# Nanobody replacements at the surface of a PIN domain

The target is a PIN domain from Gammaproteobacteria.

Target sequence: MIDYILDTNICIYVVKKKPITAFSRFSHIPSCHMAISVITYGELLYGANKSQYRHKSLSVLNNFIALTQVIQIDKNVAKHYGEIKADLSKKGQIISDNDLWIAAHVRSLDATLVSNNLKEFERVQGLKTENWVE

Starting nanobody, numbered sequentially along the chain: QVQLQESGGGLVQAGGSLRLSCAASGSTGRLYYAGWYRQAPGKQRELVAAINVLDWTAYANSVKGRFTISRDNAANTVYLQMNSLKPEDTAVYYCNVAFLITPSTTRSYWGQGTQVTVSS

All structures and binding effects described here come from computation, not from measurement.

## G29Y/Y33G/L54R

In the starting nanobody, Y33 hydrogen-bonds to target S24 and lies against S24, S27 and H28. Binder L54 meets target L67, while G29 has no lasting contact. With G29Y/Y33G/L54R, computed binding goes down, and the starting sequence remains the working design.

Y29 finds no steady partner, R54 still meets target L67, and G33 only grazes target S27. Some packing appears elsewhere, but binder L100 loses target P30. Removing the aromatic ring without adequate compensation may be the cost, though no replacement is tested alone.

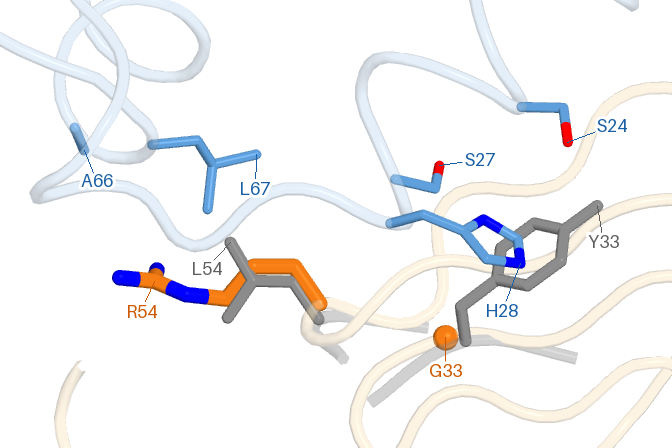
Y33G and L54R, with old side chains gray, new ones orange, and target S24, S27, H28 and L67 blue. The close-ups each come from a single predicted structure, whose polar contacts are dashed; only those that persist from model to model count as bonds in the text.

## N52T/S104A/T106S

Binder N52 rests on target F23, and the S104 backbone hydrogen-bonds to target H33. Binder T106 bonds to the backbone of target H28 and touches P30. The modelled interface deteriorates sharply, leaving no reliable pose. Threonine branches close to the backbone and may fit position 52 poorly, while serine removes a methyl group at 106.

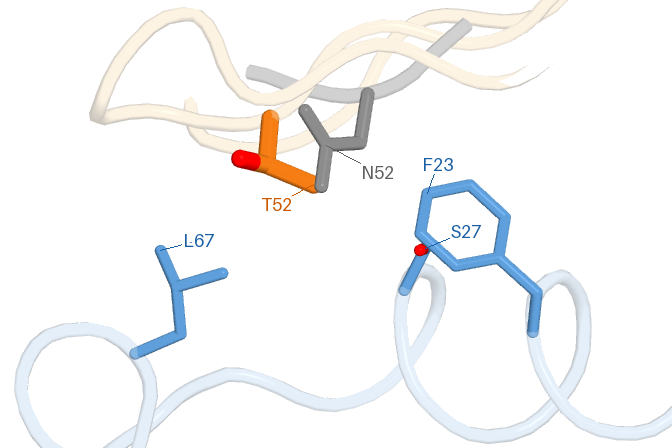
N52T beside target F23, S27 and L67.

## T105F/T106V

Of these neighboring CDR3 threonines, T105 only brushes target P30, whereas T106 contacts both P30 and the target H28 backbone. Computed binding goes down in this mutant.

F105 makes little more of target P30 despite its size. V106 keeps its packing but loses the hydrogen bond, and binder L100 slips off P30. Valine resembles threonine in shape, so the missing hydroxyl is a plausible cause.

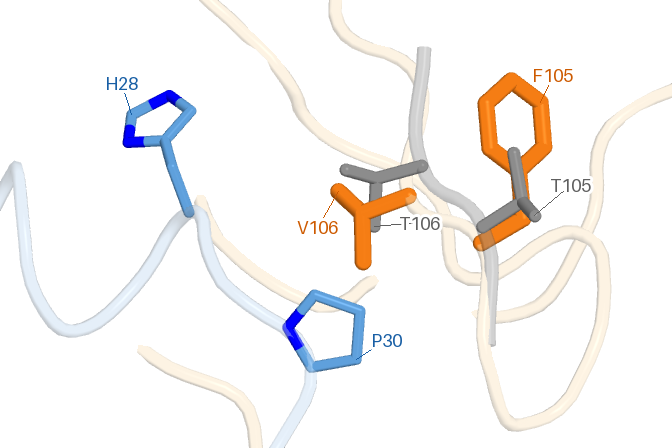
T105F and T106V with target H28 and P30.

## N52T/S104L/S108I

These replacements alter binder N52, against target F23; S104, bonded to target H33; and S108, at the fringe of target H28. Computed binding goes down steeply, and the nanobody cannot be placed with confidence. The recurrence of N52T casts suspicion on it without isolating it.

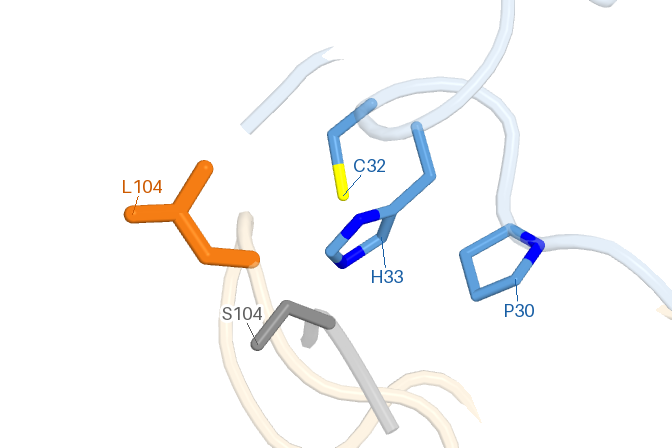
S104L near target P30, C32 and H33.

## N52T/T57D/A58M

Here N52T accompanies two other CDR2 replacements. The T57 backbone bonds to target K17, and A58 nestles among target K17, I20 and F23. The modelled interface deteriorates severely, with no dependable contacts to inspect. Methionine may be too large for the alanine's space, although N52T could also be responsible.

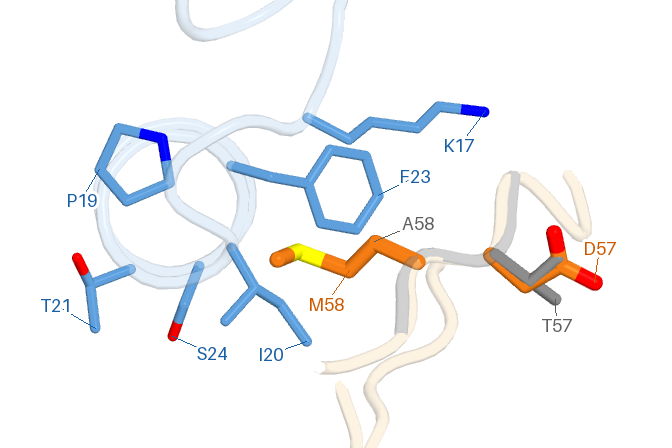
T57D and A58M, overlaid on the earlier pose, with target K17, I20 and F23.

## A98G/L100D/S104E

In CDR3, A98 skims target H28, L100 covers target P30, and S104 bonds to target H33. Computed binding goes far down, and no convincing pose emerges. Aspartate is probably a poor partner for the nonpolar proline ring, since burying a carboxylate strips away its water.

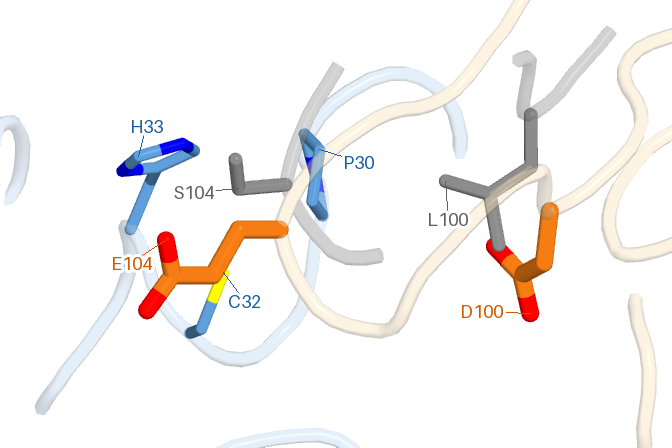
L100D and S104E beside target P30, C32 and H33.

## A50M/Y59M/P103Y

Binder A50 sits against target F23. Y59 lightly touches target I20, as P103 does target P30 and C32. The modelled interface deteriorates greatly, and its geometry becomes uncertain. Crowding at position 50 is one possible reason; loosening CDR3 by removing its proline is another.

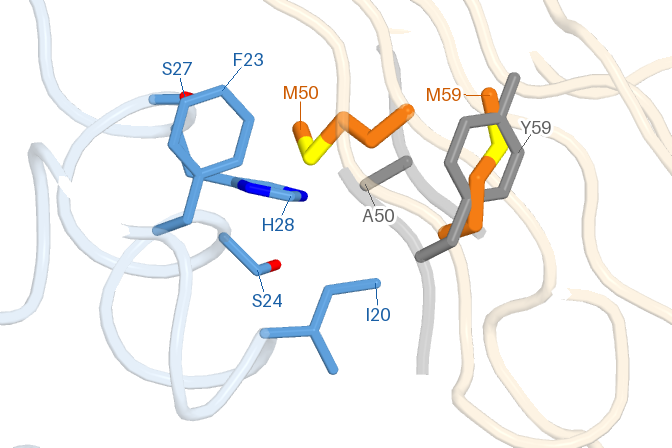
A50M and Y59M with target I20, F23 and S24.

## Y32L/N52L/T57D

Binder Y32 lies on target H28 and P30 and hydrogen-bonds to the target S31 backbone. N52 and T57 contact target F23 and K17, respectively. Computed binding goes down markedly, with no trustworthy pose. Neither leucine side chain can hydrogen-bond, which may matter along this partly polar surface.

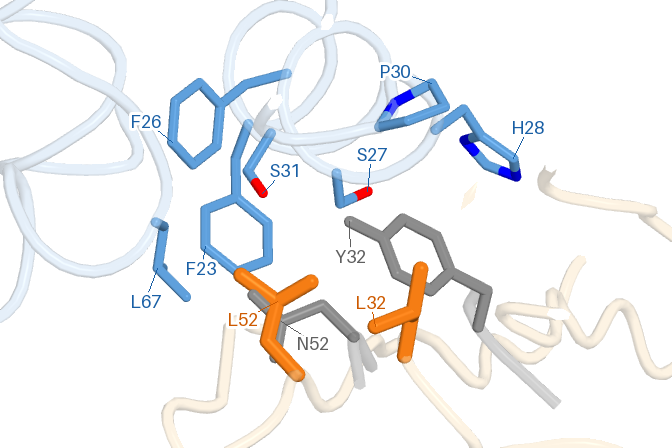
Y32L and N52L near target F23, H28, P30 and S31.

## Y33F/A50K/S104V

This mutant removes the Y33 hydroxyl that bonds to target S24, and replaces A50 beside target F23 and S104 beside target H33. The modelled interface deteriorates badly, and the placement is unresolved. A long, charged lysine may be hard to accommodate where a methyl group meets an aromatic ring.

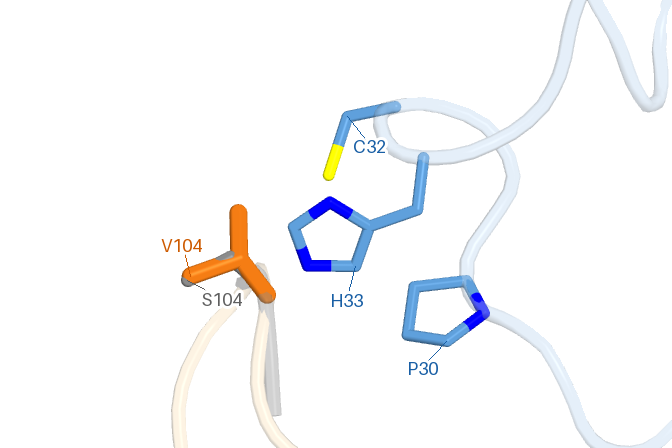
S104V, overlaid on the earlier pose, with target P30, C32 and H33.

## W56N/Y59F

Binder W56 spans target F23, N63, F64 and L67, while Y59 just reaches target I20. Computed binding goes down by a wide margin. No reliable pose shows why, but small, polar asparagine is unlikely to cover this largely hydrophobic patch as tryptophan does.

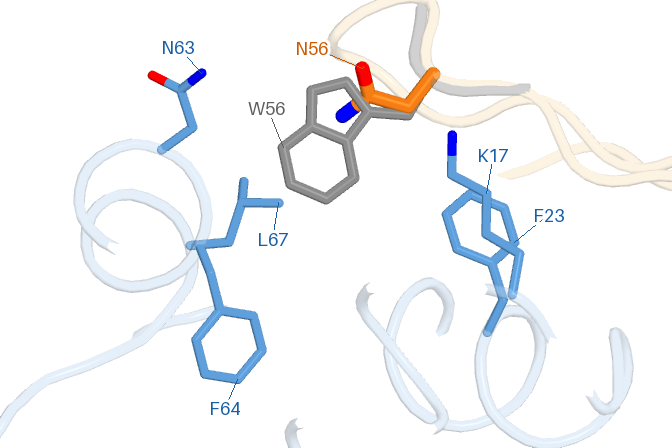
W56N, overlaid on the earlier pose, with target F23, N63, F64 and L67.

## Y32R/Y33L

Two CDR1 tyrosines change together: Y32, which contacts target H28, P30 and S31, and Y33, which contacts target S24, S27 and H28. The modelled interface deteriorates sharply.

R32 bonds to the backbone of target S27 and I29 but gives up the tyrosine's packing. L33 keeps its packing without the bond to target S24. Binder N52 gains a bond to target S27, while T57 and N96 lose theirs to target K17 and H28. The losses apparently outweigh the gains.

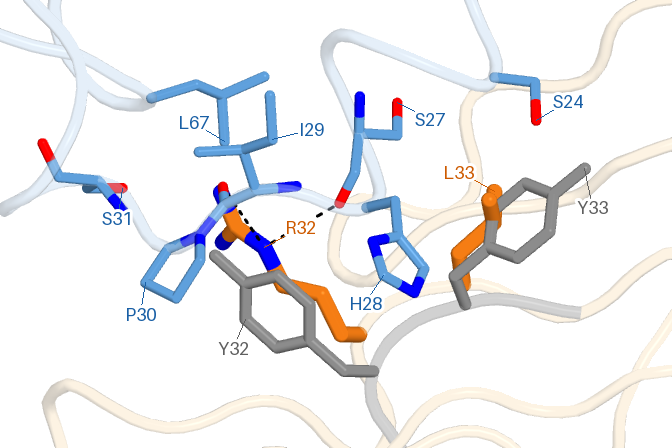
Y32R and Y33L with target S24, S27, H28, I29 and P30.

## Y32V/Y33F/N52H

The same tyrosines, both touching target H28, are now replaced along with N52, the neighbor of target F23. Computed binding goes down heavily, and no pose is well supported. Losing both hydroxyls and introducing a ring at position 52 could each contribute.

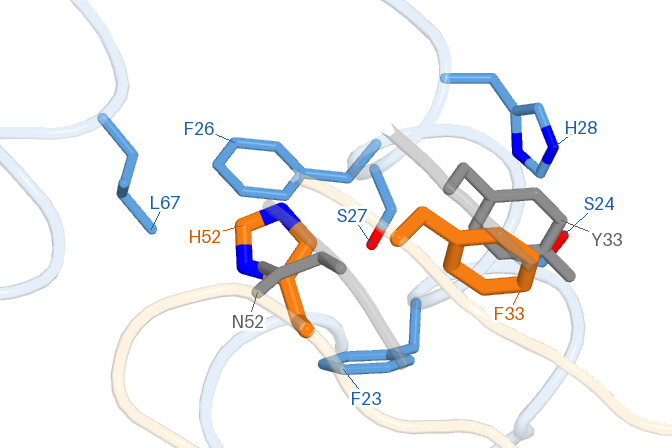
Y33F and N52H beside target F23, S24, S27 and H28.

## Y33V/N52S/S104K

Binder Y33 and S104 supply hydrogen bonds to target S24 and H33, respectively, and N52 leans on target F23. The modelled interface deteriorates severely. With the pose uncertain and all three CDRs altered, the contacts cannot identify a cause.

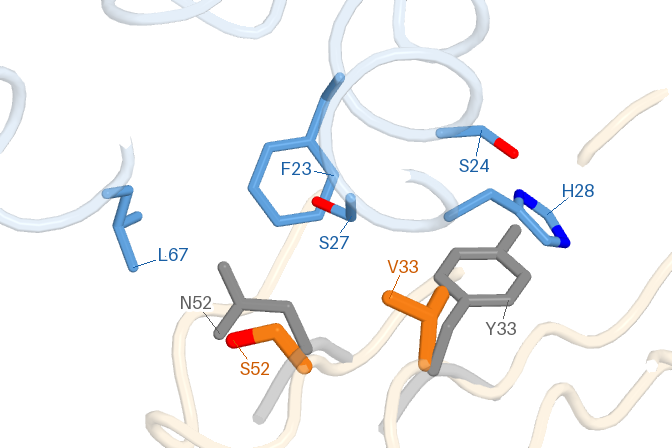
Y33V and N52S, overlaid on the earlier pose, with target F23, S24, S27 and H28.

## W56I/A58I

Binder W56 and A58 share target F23, with the former extending to target L67 and the latter to target I20. Computed binding goes far down, leaving no credible pose. Hydrophobicity alone seems insufficient: isoleucine lacks the flat face of tryptophan and needs more room than alanine.

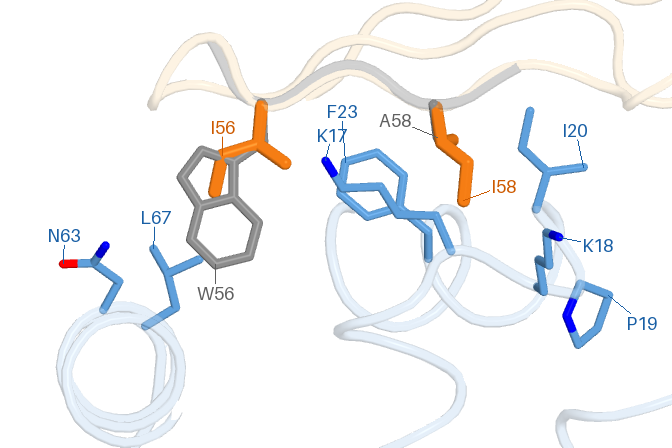
W56I and A58I, overlaid on the earlier pose, with target K17, I20, F23 and L67.

## Y33G/A98T

The working design is still the starting sequence, in which Y33 contacts target S24, S27 and H28, and A98 scarcely reaches H28. With Y33G/A98T, computed binding goes up, and this mutant becomes the working design.

G33 makes only glancing contact, but T98 both presses against target H28 and hydrogen-bonds to it. Binder Y32 gains contact with target S27 and a bond to the I29 backbone, and framework L47 reaches target T21. Binder N96 and T106 lose their bonds to target H28.

Y33G also appears in the first mutant, so its effect probably depends on its companions. Removing the ring may give threonine room to engage the histidine, but neither replacement can take sole credit.

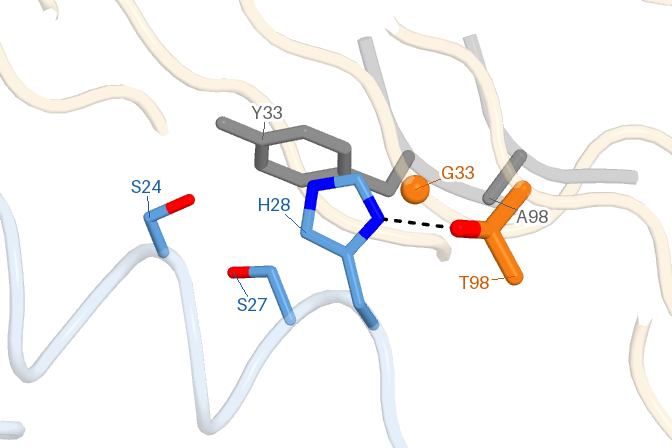
Y33G and A98T with target S24, S27 and H28.

## Y32Q/L54R/R107E

Binder Y32 now lies along target S27 through P30 and bonds to the backbone of target I29 and S31. L54 touches target L67, and R107 has no stable partner. The modelled interface improves, and all three replacements are carried forward.

Q32 bonds to the backbone of target S27 and I29 while lying against H28, I29 and P30. R54 retains target L67, and binder A50 loses a contact with target I20. Glutamine may suit this site because it combines backbone bonds with packing, which arginine does not achieve in Y32R/Y33L. The two charge changes could also contribute.

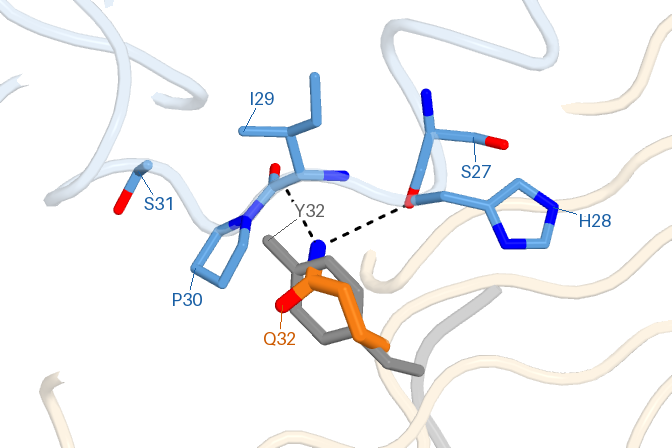
Y32Q beside target S27, H28, I29, P30 and S31.

## V53I/F99L/S108N

Binder V53 grazes target L67, while F99 and S108 make no consistent target contact. Computed binding goes up, and these replacements join the working design.

I53 still only grazes target L67, L99 has no steady partner, and N108 just brushes target H28. Such small differences in contact do not explain the gain.

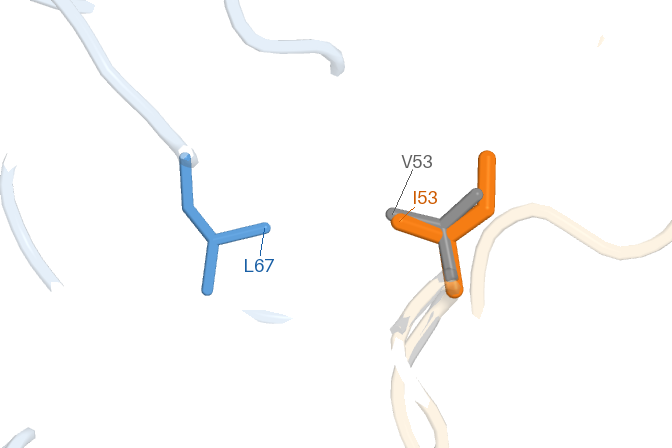
V53I next to target L67.

## A34Q/A58K/L100V

Binder A34 is in marginal contact with target H28, A58 fits among target K17, I20 and F23, and L100 rests on target P30. The modelled interface deteriorates greatly, so the working design is unchanged. No dependable pose results, but lysine at position 58 might both crowd the site and repel target K17.

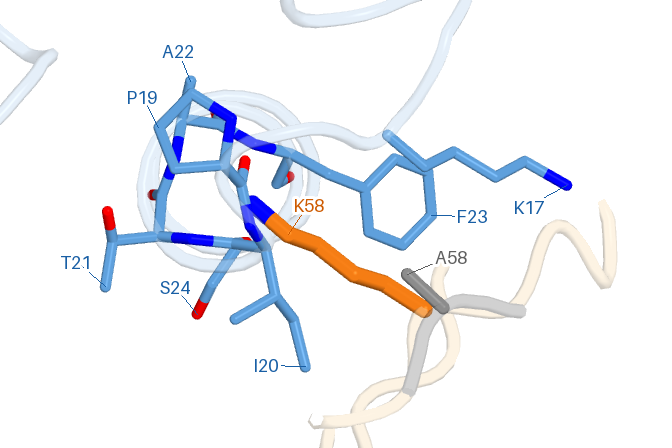
A58K, overlaid on the earlier pose, with target K17, I20 and F23.

## Y32Q/Y33G/V53I/L54R/A98T/F99L/R107E/S108N

The best design combines these replacements. Its interface is predicted with confidence, and its computed binding is far above that of the start.

Final sequence: QVQLQESGGGLVQAGGSLRLSCAASGSTGRLQGAGWYRQAPGKQRELVAAINIRDWTAYANSVKGRFTISRDNAANTVYLQMNSLKPEDTAVYYCNVTLLITPSTTENYWGQGTQVTVSS

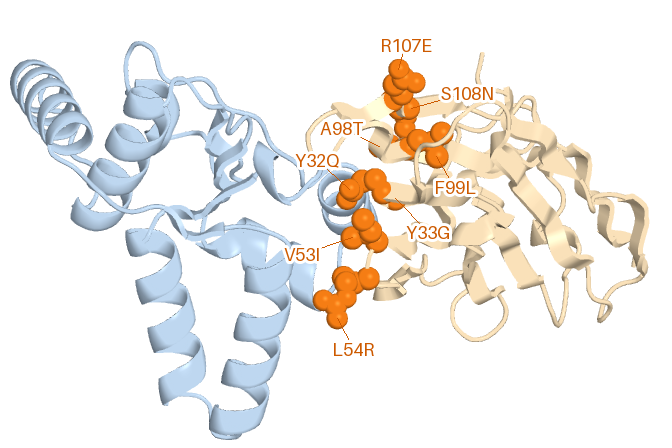
The whole final complex, with the target pale blue, the binder pale orange, and side chains that differ from the start as orange spheres.

On the target's hydrophobic patch, the predictions favor a broad aromatic side chain, binder W56, across target F23, N63, F64 and L67. Around it they favor small residues at binder positions 50 and 58 and asparagine at 52, all against target F23. Framework L47 covers target I20 and T21, and either leucine or arginine at 54 can meet target L67.

Along target S27 to P30, the predictions favor neutral polar side chains that also pack: binder Q32 for the target backbone, and T98, paired with G33, for target H28. Binder L100 and T106 provide nonpolar surface for target P30, while the backbones of binder T57 and S104 bond to target K17 and H33.

The predictions disfavor mutants that put bulk or charge at binder positions 50 or 58, shrink W56 or L100, or replace N52, S104 or T106. Because every mutant combines replacements, these preferences for single positions remain inferences.